Fitting a minibinder to the helices of a bacterial nucleotidyltransferase

The surface covered here is a mostly helical patch on the substrate-binding protein of a bacterial nucleotidyltransferase, where charged and hydrophobic side chains sit close together. A 75-residue minibinder lies across it, making contact through its first two helices and the loop between them.

Target sequence: MRKSEVVLKIQAFERALERLKEAVERAVDDLDKDGVIQRFEFTVELLWKTLKAVLEYHGVECYSPRNCIKEAFKANLIDDDEIIFDMLEDRNLSSHVYSKEMSEKIFERIKNVYLEYLERLDLRARL

Starting binder: RDIIERFERFLADLQEMFLLGDGDFDADDFLDYARAFADRLSTSATPGERERLRELFERFERALRELEEERRRRQ

The predicted pose of the binder on its target:
Amino acid sequence: MRKSEVVLKIQAFERALERLKEAVERAVDDLDKDGVIQRFEFTVELLWKTLKAVLEYHGVECYSPRNCIKEAFKANLIDDDEIIFDMLEDRNLSSHVYSKEMSEKIFERIKNVYLEYLERLDLRARL
Amino acid sequence: RDIIERFERFLADLQEMFLLGDGDFDADDFLDYARAFADRLSTSATPGERERLRELFERFERALRELEEERRRRQ
């Protein structure tokens, strides 16, 4: 994969993260929080696909979300694979977000834990 | 509170990210996320709003399919 193509994937992830941050900042009601959760699901999807592209640029292949996260940790693209595994679990759980209690817990983790970690990632520096 | 405005903004953001990815992400993934959000919004929507959400989703789907097809022609 060309370096320029990997840069574009990183930019798409960064834009998704920016929109997620804006959505978290604006959230006041349950519909806002549903929008945050949906943006989070998408952002996590872009994250592991972007990690896959960076790994492939460096000659490392991976074939699934979990495998790509493990390889990214081994390659020092990320420093905490466990927090990203938690994100994947919440992405999978959110398909049943109609429980208000579950939605609120996922939203709180996005707001107070996941967003902070995602903002610290510097995937461009690892090309 | 405007369900239609929320969905329009969400779709605009998805389309922006699809264009940034330059076709490396599947249109089907974006459509799945749009459908999921439309479904969530529909639980609080009137019948008229549900019809409008469906119309917006269909327009979005056609737009993404067209962009995806244009990318294939360039390769």

All structures and binding outcomes here are computed, and none has been checked by experiment. Each design mutates the running best, initially the starting binder, and is compared with it.

1. Which way does predicted binding move with I3W and E16K? Sharply downward. Both sit in the binder's first helix, where Ile3 grazes the target's Leu31 and Glu16 forms salt bridges with its Arg15 and Arg19. Lysine would put positive charge beside those arginines, and tryptophan adds considerable bulk. Either could be responsible, since the variant yields no reliable pose to inspect.

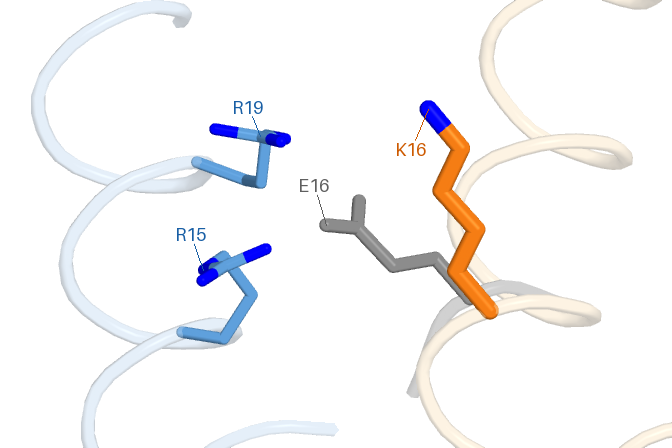
E16K laid onto the earlier pose beside the target's Arg15 and Arg19, with the old side chain gray, the new one orange and target residues blue. Each close-up shows one of several predicted models, with close polar atoms joined by dashes; the text follows the consensus of the predictions, so the two can differ.

2. Is M17I predicted to strengthen or weaken binding? To strengthen it greatly. This first-helix position rests against the target's Arg15, Ala16 and Phe42 both before and after. The contacts alone don't explain the gain, though a shorter, stiffer side chain may fit more snugly than flexible methionine. This design becomes the running best.

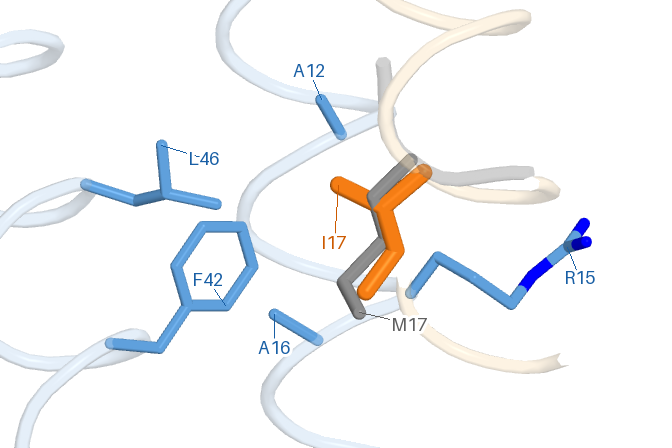
M17I with the target's Arg15, Ala16 and Phe42.

3. Do R40F and L41A favour binding or disfavour it? The prediction favours them, and both carry forward. In the binder's second helix, Arg40 reaches the target's Gln38, Glu41, Ser94 and Tyr98, while Phe40 lies against Asp30, Leu31 and Asp34 instead. The binder's Ala41 also settles onto that leucine, which Leu41 only brushes. Better hydrophobic cover may help, but the two mutations cannot be credited separately.

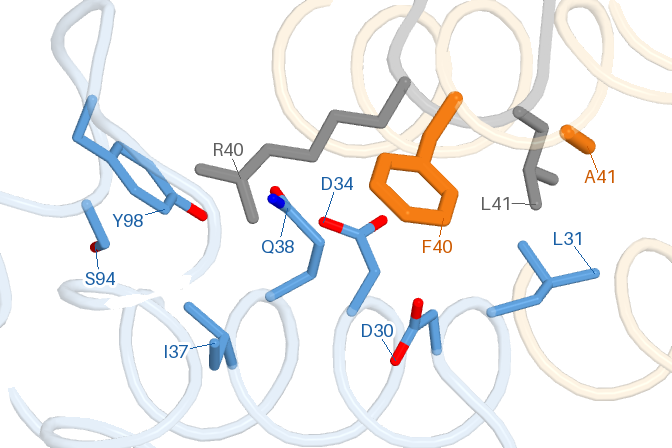
R40F and L41A with target residues including Asp30, Leu31, Asp34 and Tyr98.

4. Could R6A and E16Q boost binding? No, it is predicted to fall steeply. Arg6, in the binder's first helix, pairs with the target's Asp29 and Asp32, and alanine loses both salt bridges. The binder's Gln16 still hydrogen bonds to the target's Arg15 and Arg19, but carries no charge. Removing two charge matches at once is the likely cost.

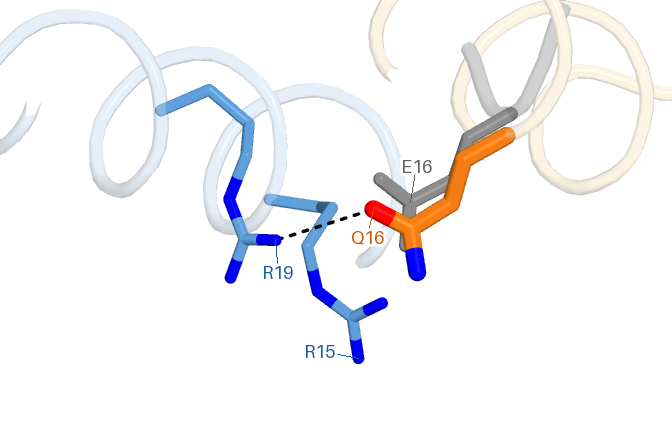
E16Q with the target's Arg15 and Arg19.

5. What do F25H and F40V do to predicted affinity? It drops heavily. Phe25, in the binder's loop, sits on the target's Glu45 and Leu46, whereas the more polar histidine hardly reaches Leu46 and Lys49. The binder's Val40 keeps only Asp34 of its former target partners. Packing thins at both sites, which probably accounts for the loss.

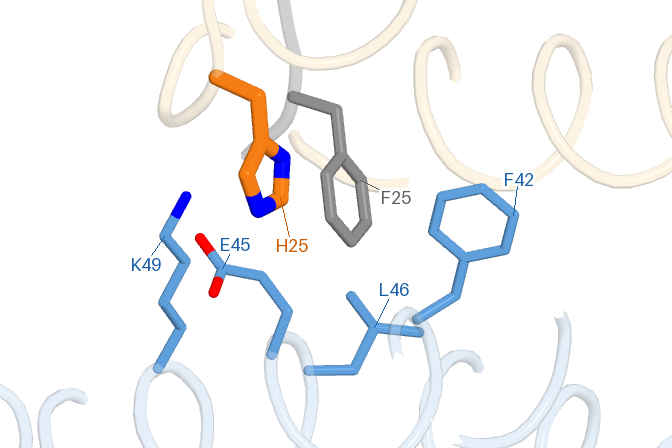
F25H with the target's Phe42, Glu45, Leu46 and Lys49.

6. In which direction does D13R push modelled binding? Far downward. The binder's Asp13, in the first helix, bridges the target's Arg19 and Arg39. Another arginine here would presumably repel both, and this mutation alone is enough to leave the model without a convincing pose.

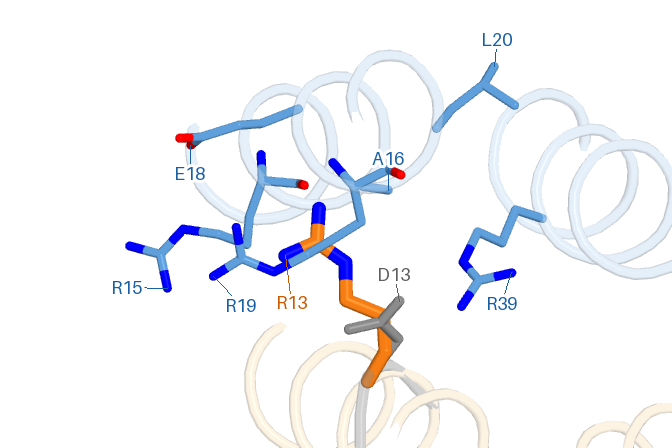
D13R laid onto the earlier pose near the target's Arg15, Arg19 and Arg39.

7. Should D13Q, G21L and F37S together strengthen or weaken binding? They are predicted to weaken it severely. No dependable pose emerges, so the blame cannot be divided. In the binder, Gln13 gives up the charge facing the target's arginines, Leu21 adds bulk near its Lys9 and Ala12, and Ser37 removes a second-helix ring that covers its Leu31 and Gly35.

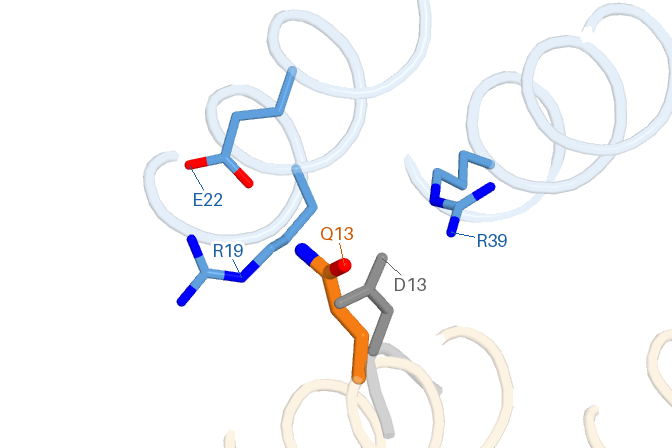
D13Q laid onto the earlier pose near the target's Arg19, Glu22 and Arg39.

8. Does the prediction favour R6V with I17L? It disfavours them. The binder's Val6 still touches the target's Leu31 but, like alanine, cannot pair with Asp29 or Asp32. The binder's Leu17 meets the same residues as isoleucine. The missing salt bridges are the more visible explanation, though leucine's shape may matter too.

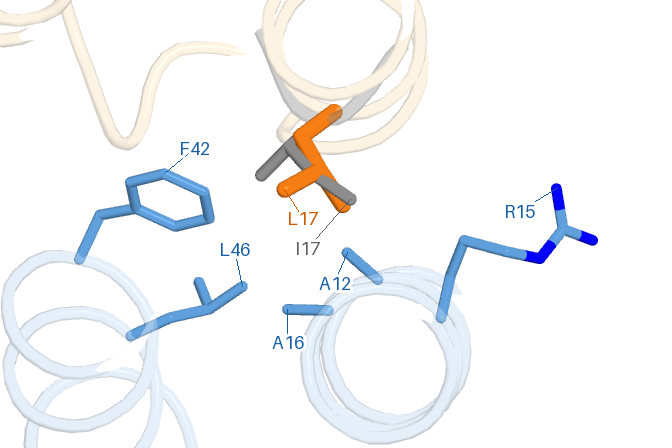
I17L with the target's Arg15, Ala16 and Phe42.

9. Might F37L improve binding? No, the model expects a large loss. The binder's Phe37 lies over the target's Leu31 and Gly35, but with leucine the pose shifts and this position merely skims His96. Glycine has no side chain, so a broad, flat ring may cover that spot in a way leucine cannot.

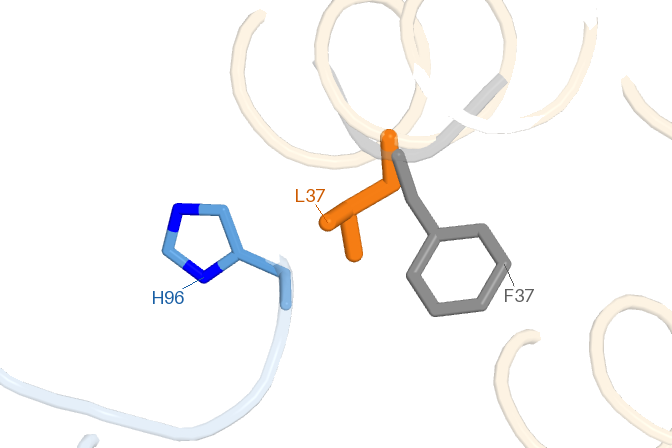
F37L near the target's His96, with the old binder laid onto the new pose.

10. How do R6K, F10L and S44V affect computed affinity? It increases, and all three join the running best. The binder's Lys6 preserves the salt bridges to the target's Asp29 and Asp32 and adds packing against the latter. One turn along, Leu10 meets the target's Gln38 and Arg39 just as phenylalanine does, while position 44 in the second helix makes no lasting contact. These small differences don't reveal which mutation helps.

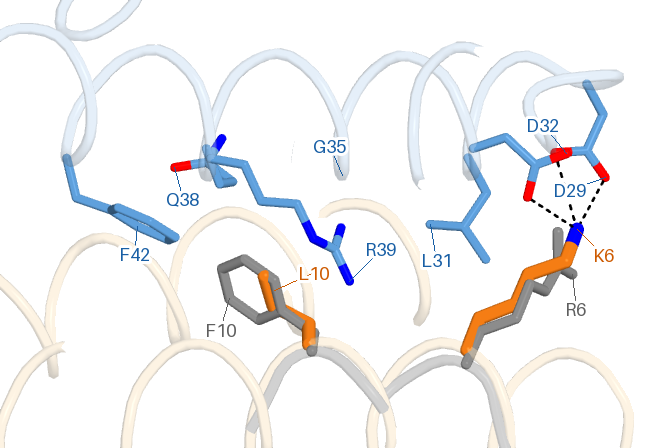
R6K and F10L with target residues including Asp29, Asp32, Gln38 and Arg39.

11. Which way does predicted binding go with L10F, A36T and F40R? Nowhere; it stays about flat, so the running best stands. The binder's Phe10 keeps the same partners, and Thr36 in its second helix leans on the target's Gln38. The binder's Arg40 trades the target's Asp30 and Leu31 for Tyr98, retaining Asp34. Positions 10 and 40 seem to accept either residue, unless opposing effects are cancelling.

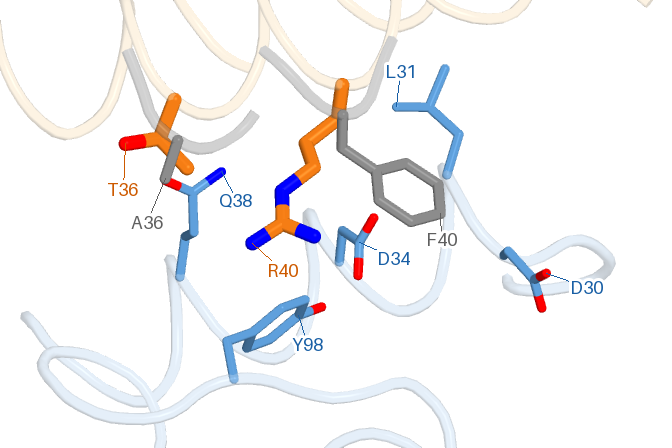
F40R and A36T with the target's Asp30, Leu31, Asp34, Gln38 and Tyr98.

12. Are G21A and R71Q expected to strengthen or weaken binding? To strengthen it, and both are kept. At the end of the binder's first helix, Gly21 grazes the target's Lys9, and alanine lightly touches Ala12 and Leu46 instead. Position 71, in the third helix, has no stable target contact either way. Alanine may steady the helix, but the contacts explain little.

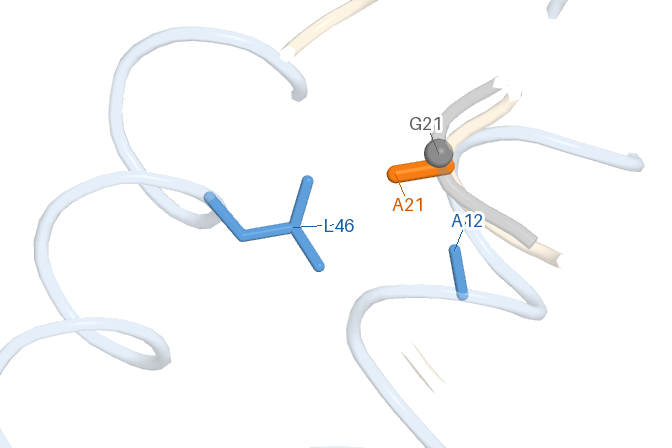
G21A with the target's Ala12 and Leu46.

13. Does D24A favour binding? The prediction strongly disfavours it. Asp24, in the binder's loop, makes a salt bridge with the target's Lys9 and a backbone hydrogen bond to its Lys49. Alanine only rests against Lys9. The binder's Asp29 picks up a salt bridge to Lys49, but that apparently cannot replace the loop's anchor.

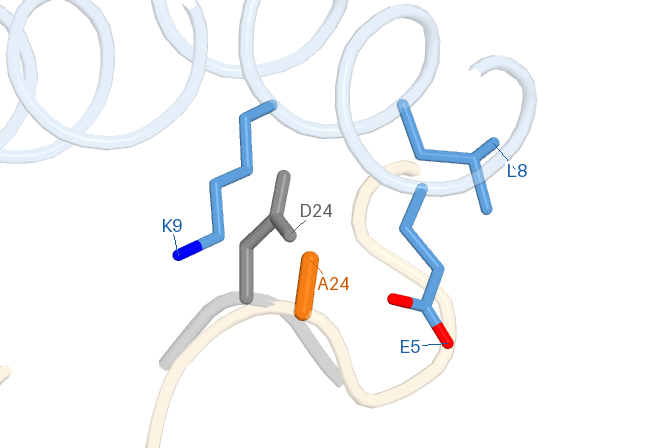
D24A near the target's Glu5, Leu8 and Lys9, with the old binder laid onto the new pose.

14. Could I17Y and F30H boost binding? No, modelled binding falls a long way. The binder's Tyr17 swaps the target's Arg15 for Arg19, and the binder's Leu14 loses touch with the target's Phe42. His30, in the second helix, still meets Phe42 but is more polar than the ring it replaces. Crowding, polarity or both may spoil this hydrophobic cluster.

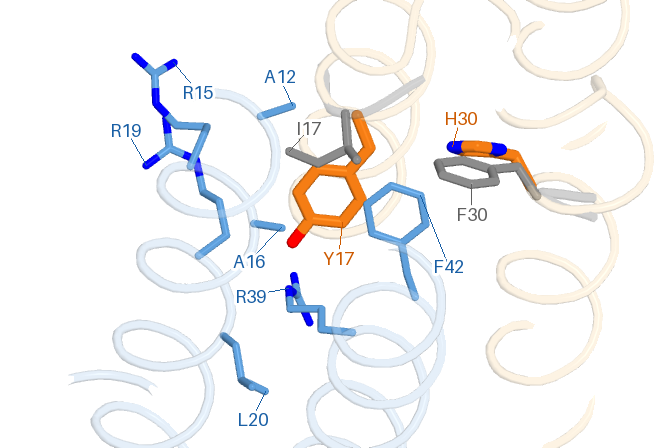
I17Y and F30H with target residues including Arg15, Ala16, Arg19 and Phe42.

15. What effect do D26T and E55R have on predicted affinity? None that is discernible, and neither is kept. Position 26 lies in the binder's loop and position 55 in its third helix. Neither engages the target steadily before or after, which may be why the charge changes matter so little.

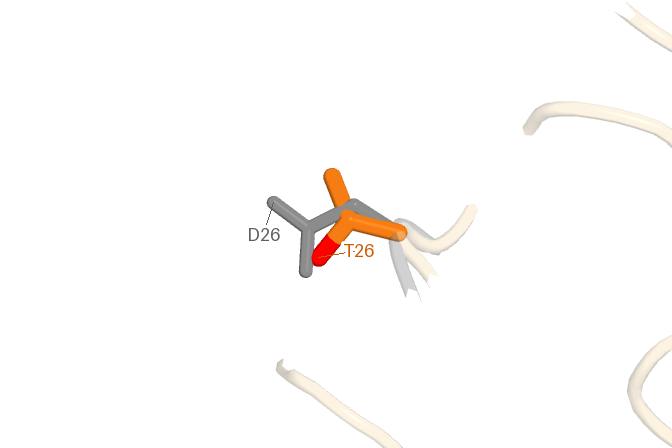
D26T, with no target residue near enough to draw.

16. Where do D13E and F37V take computed binding? Steeply downward. The binder's longer Glu13 keeps its salt bridge to the target's Arg39 but switches the other from Arg19 to Arg26. The binder's Val37 leaves the target's Leu31 and Gly35 for Gln38. Since leucine alone fares badly at 37, losing the ring may be enough, and glutamate's share stays uncertain.

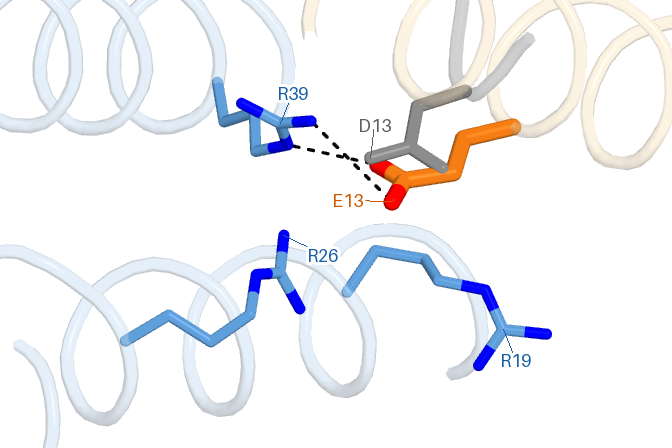
D13E with the target's Arg19, Arg26 and Arg39.

17. Are R9E, E51R and R54Q predicted to strengthen or weaken binding? Neither; it stays about level, and the running best is unchanged. In the binder's first helix, Glu9 turns a like-charge encounter with the target's Arg26 into a salt bridge, while third-helix positions 51 and 54 remain out of steady contact. However, the binder's Arg1 now approaches Arg26, possibly offsetting the benefit.

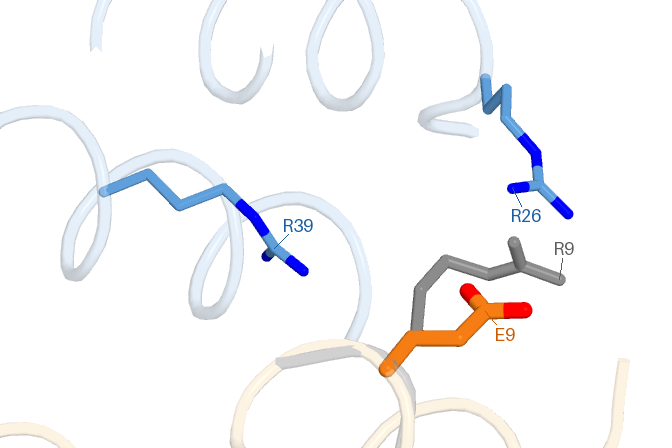
R9E with the target's Arg26 and Arg39.

The best design overall is design 12, which carries R6K, F10L, M17I, G21A, R40F, L41A, S44V and R71Q. Its modelled interface is confident, and it is predicted to bind far better than the starting binder.

Final binder: RDIIEKFERLLADLQEIFLLADGDFDADDFLDYARAFADFASTVATPGERERLRELFERFERALRELEEEQRRRQ

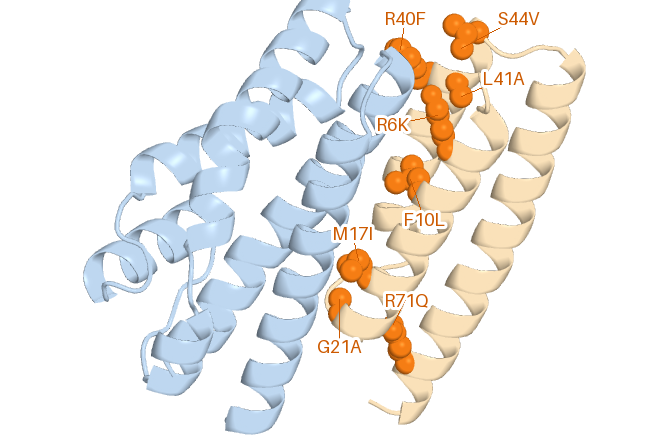
The final complex, with the target pale blue, the binder pale orange and side chains that differ from the start as orange spheres.

The predictions favour a binder that covers two hydrophobic spots and matches the charges around them. At the target's Phe42 and Leu46, the binder offers Leu14, Ile17, Phe25 and Phe30, with isoleucine at 17 the clearest single gain. Over the target's Leu31 and Gly35, the preferred residue is phenylalanine at binder position 37.

For charge, the predictions favour Asp13 and Glu16 against the target's Arg15, Arg19 and Arg39, Asp24 against its Lys9, and lysine or arginine at binder position 6 against its Asp29 and Asp32. Binder positions 10 and 40 appear more flexible, and alanine suits 21.

The changes to avoid are reversing the charge at 13, removing it at 24 and shrinking the ring at 37. Neutral residues at 6 or 16, lysine at 16, tyrosine at 17, histidine at 25 or 30 and valine at 40 also look unfavourable, though each appears only alongside other mutations.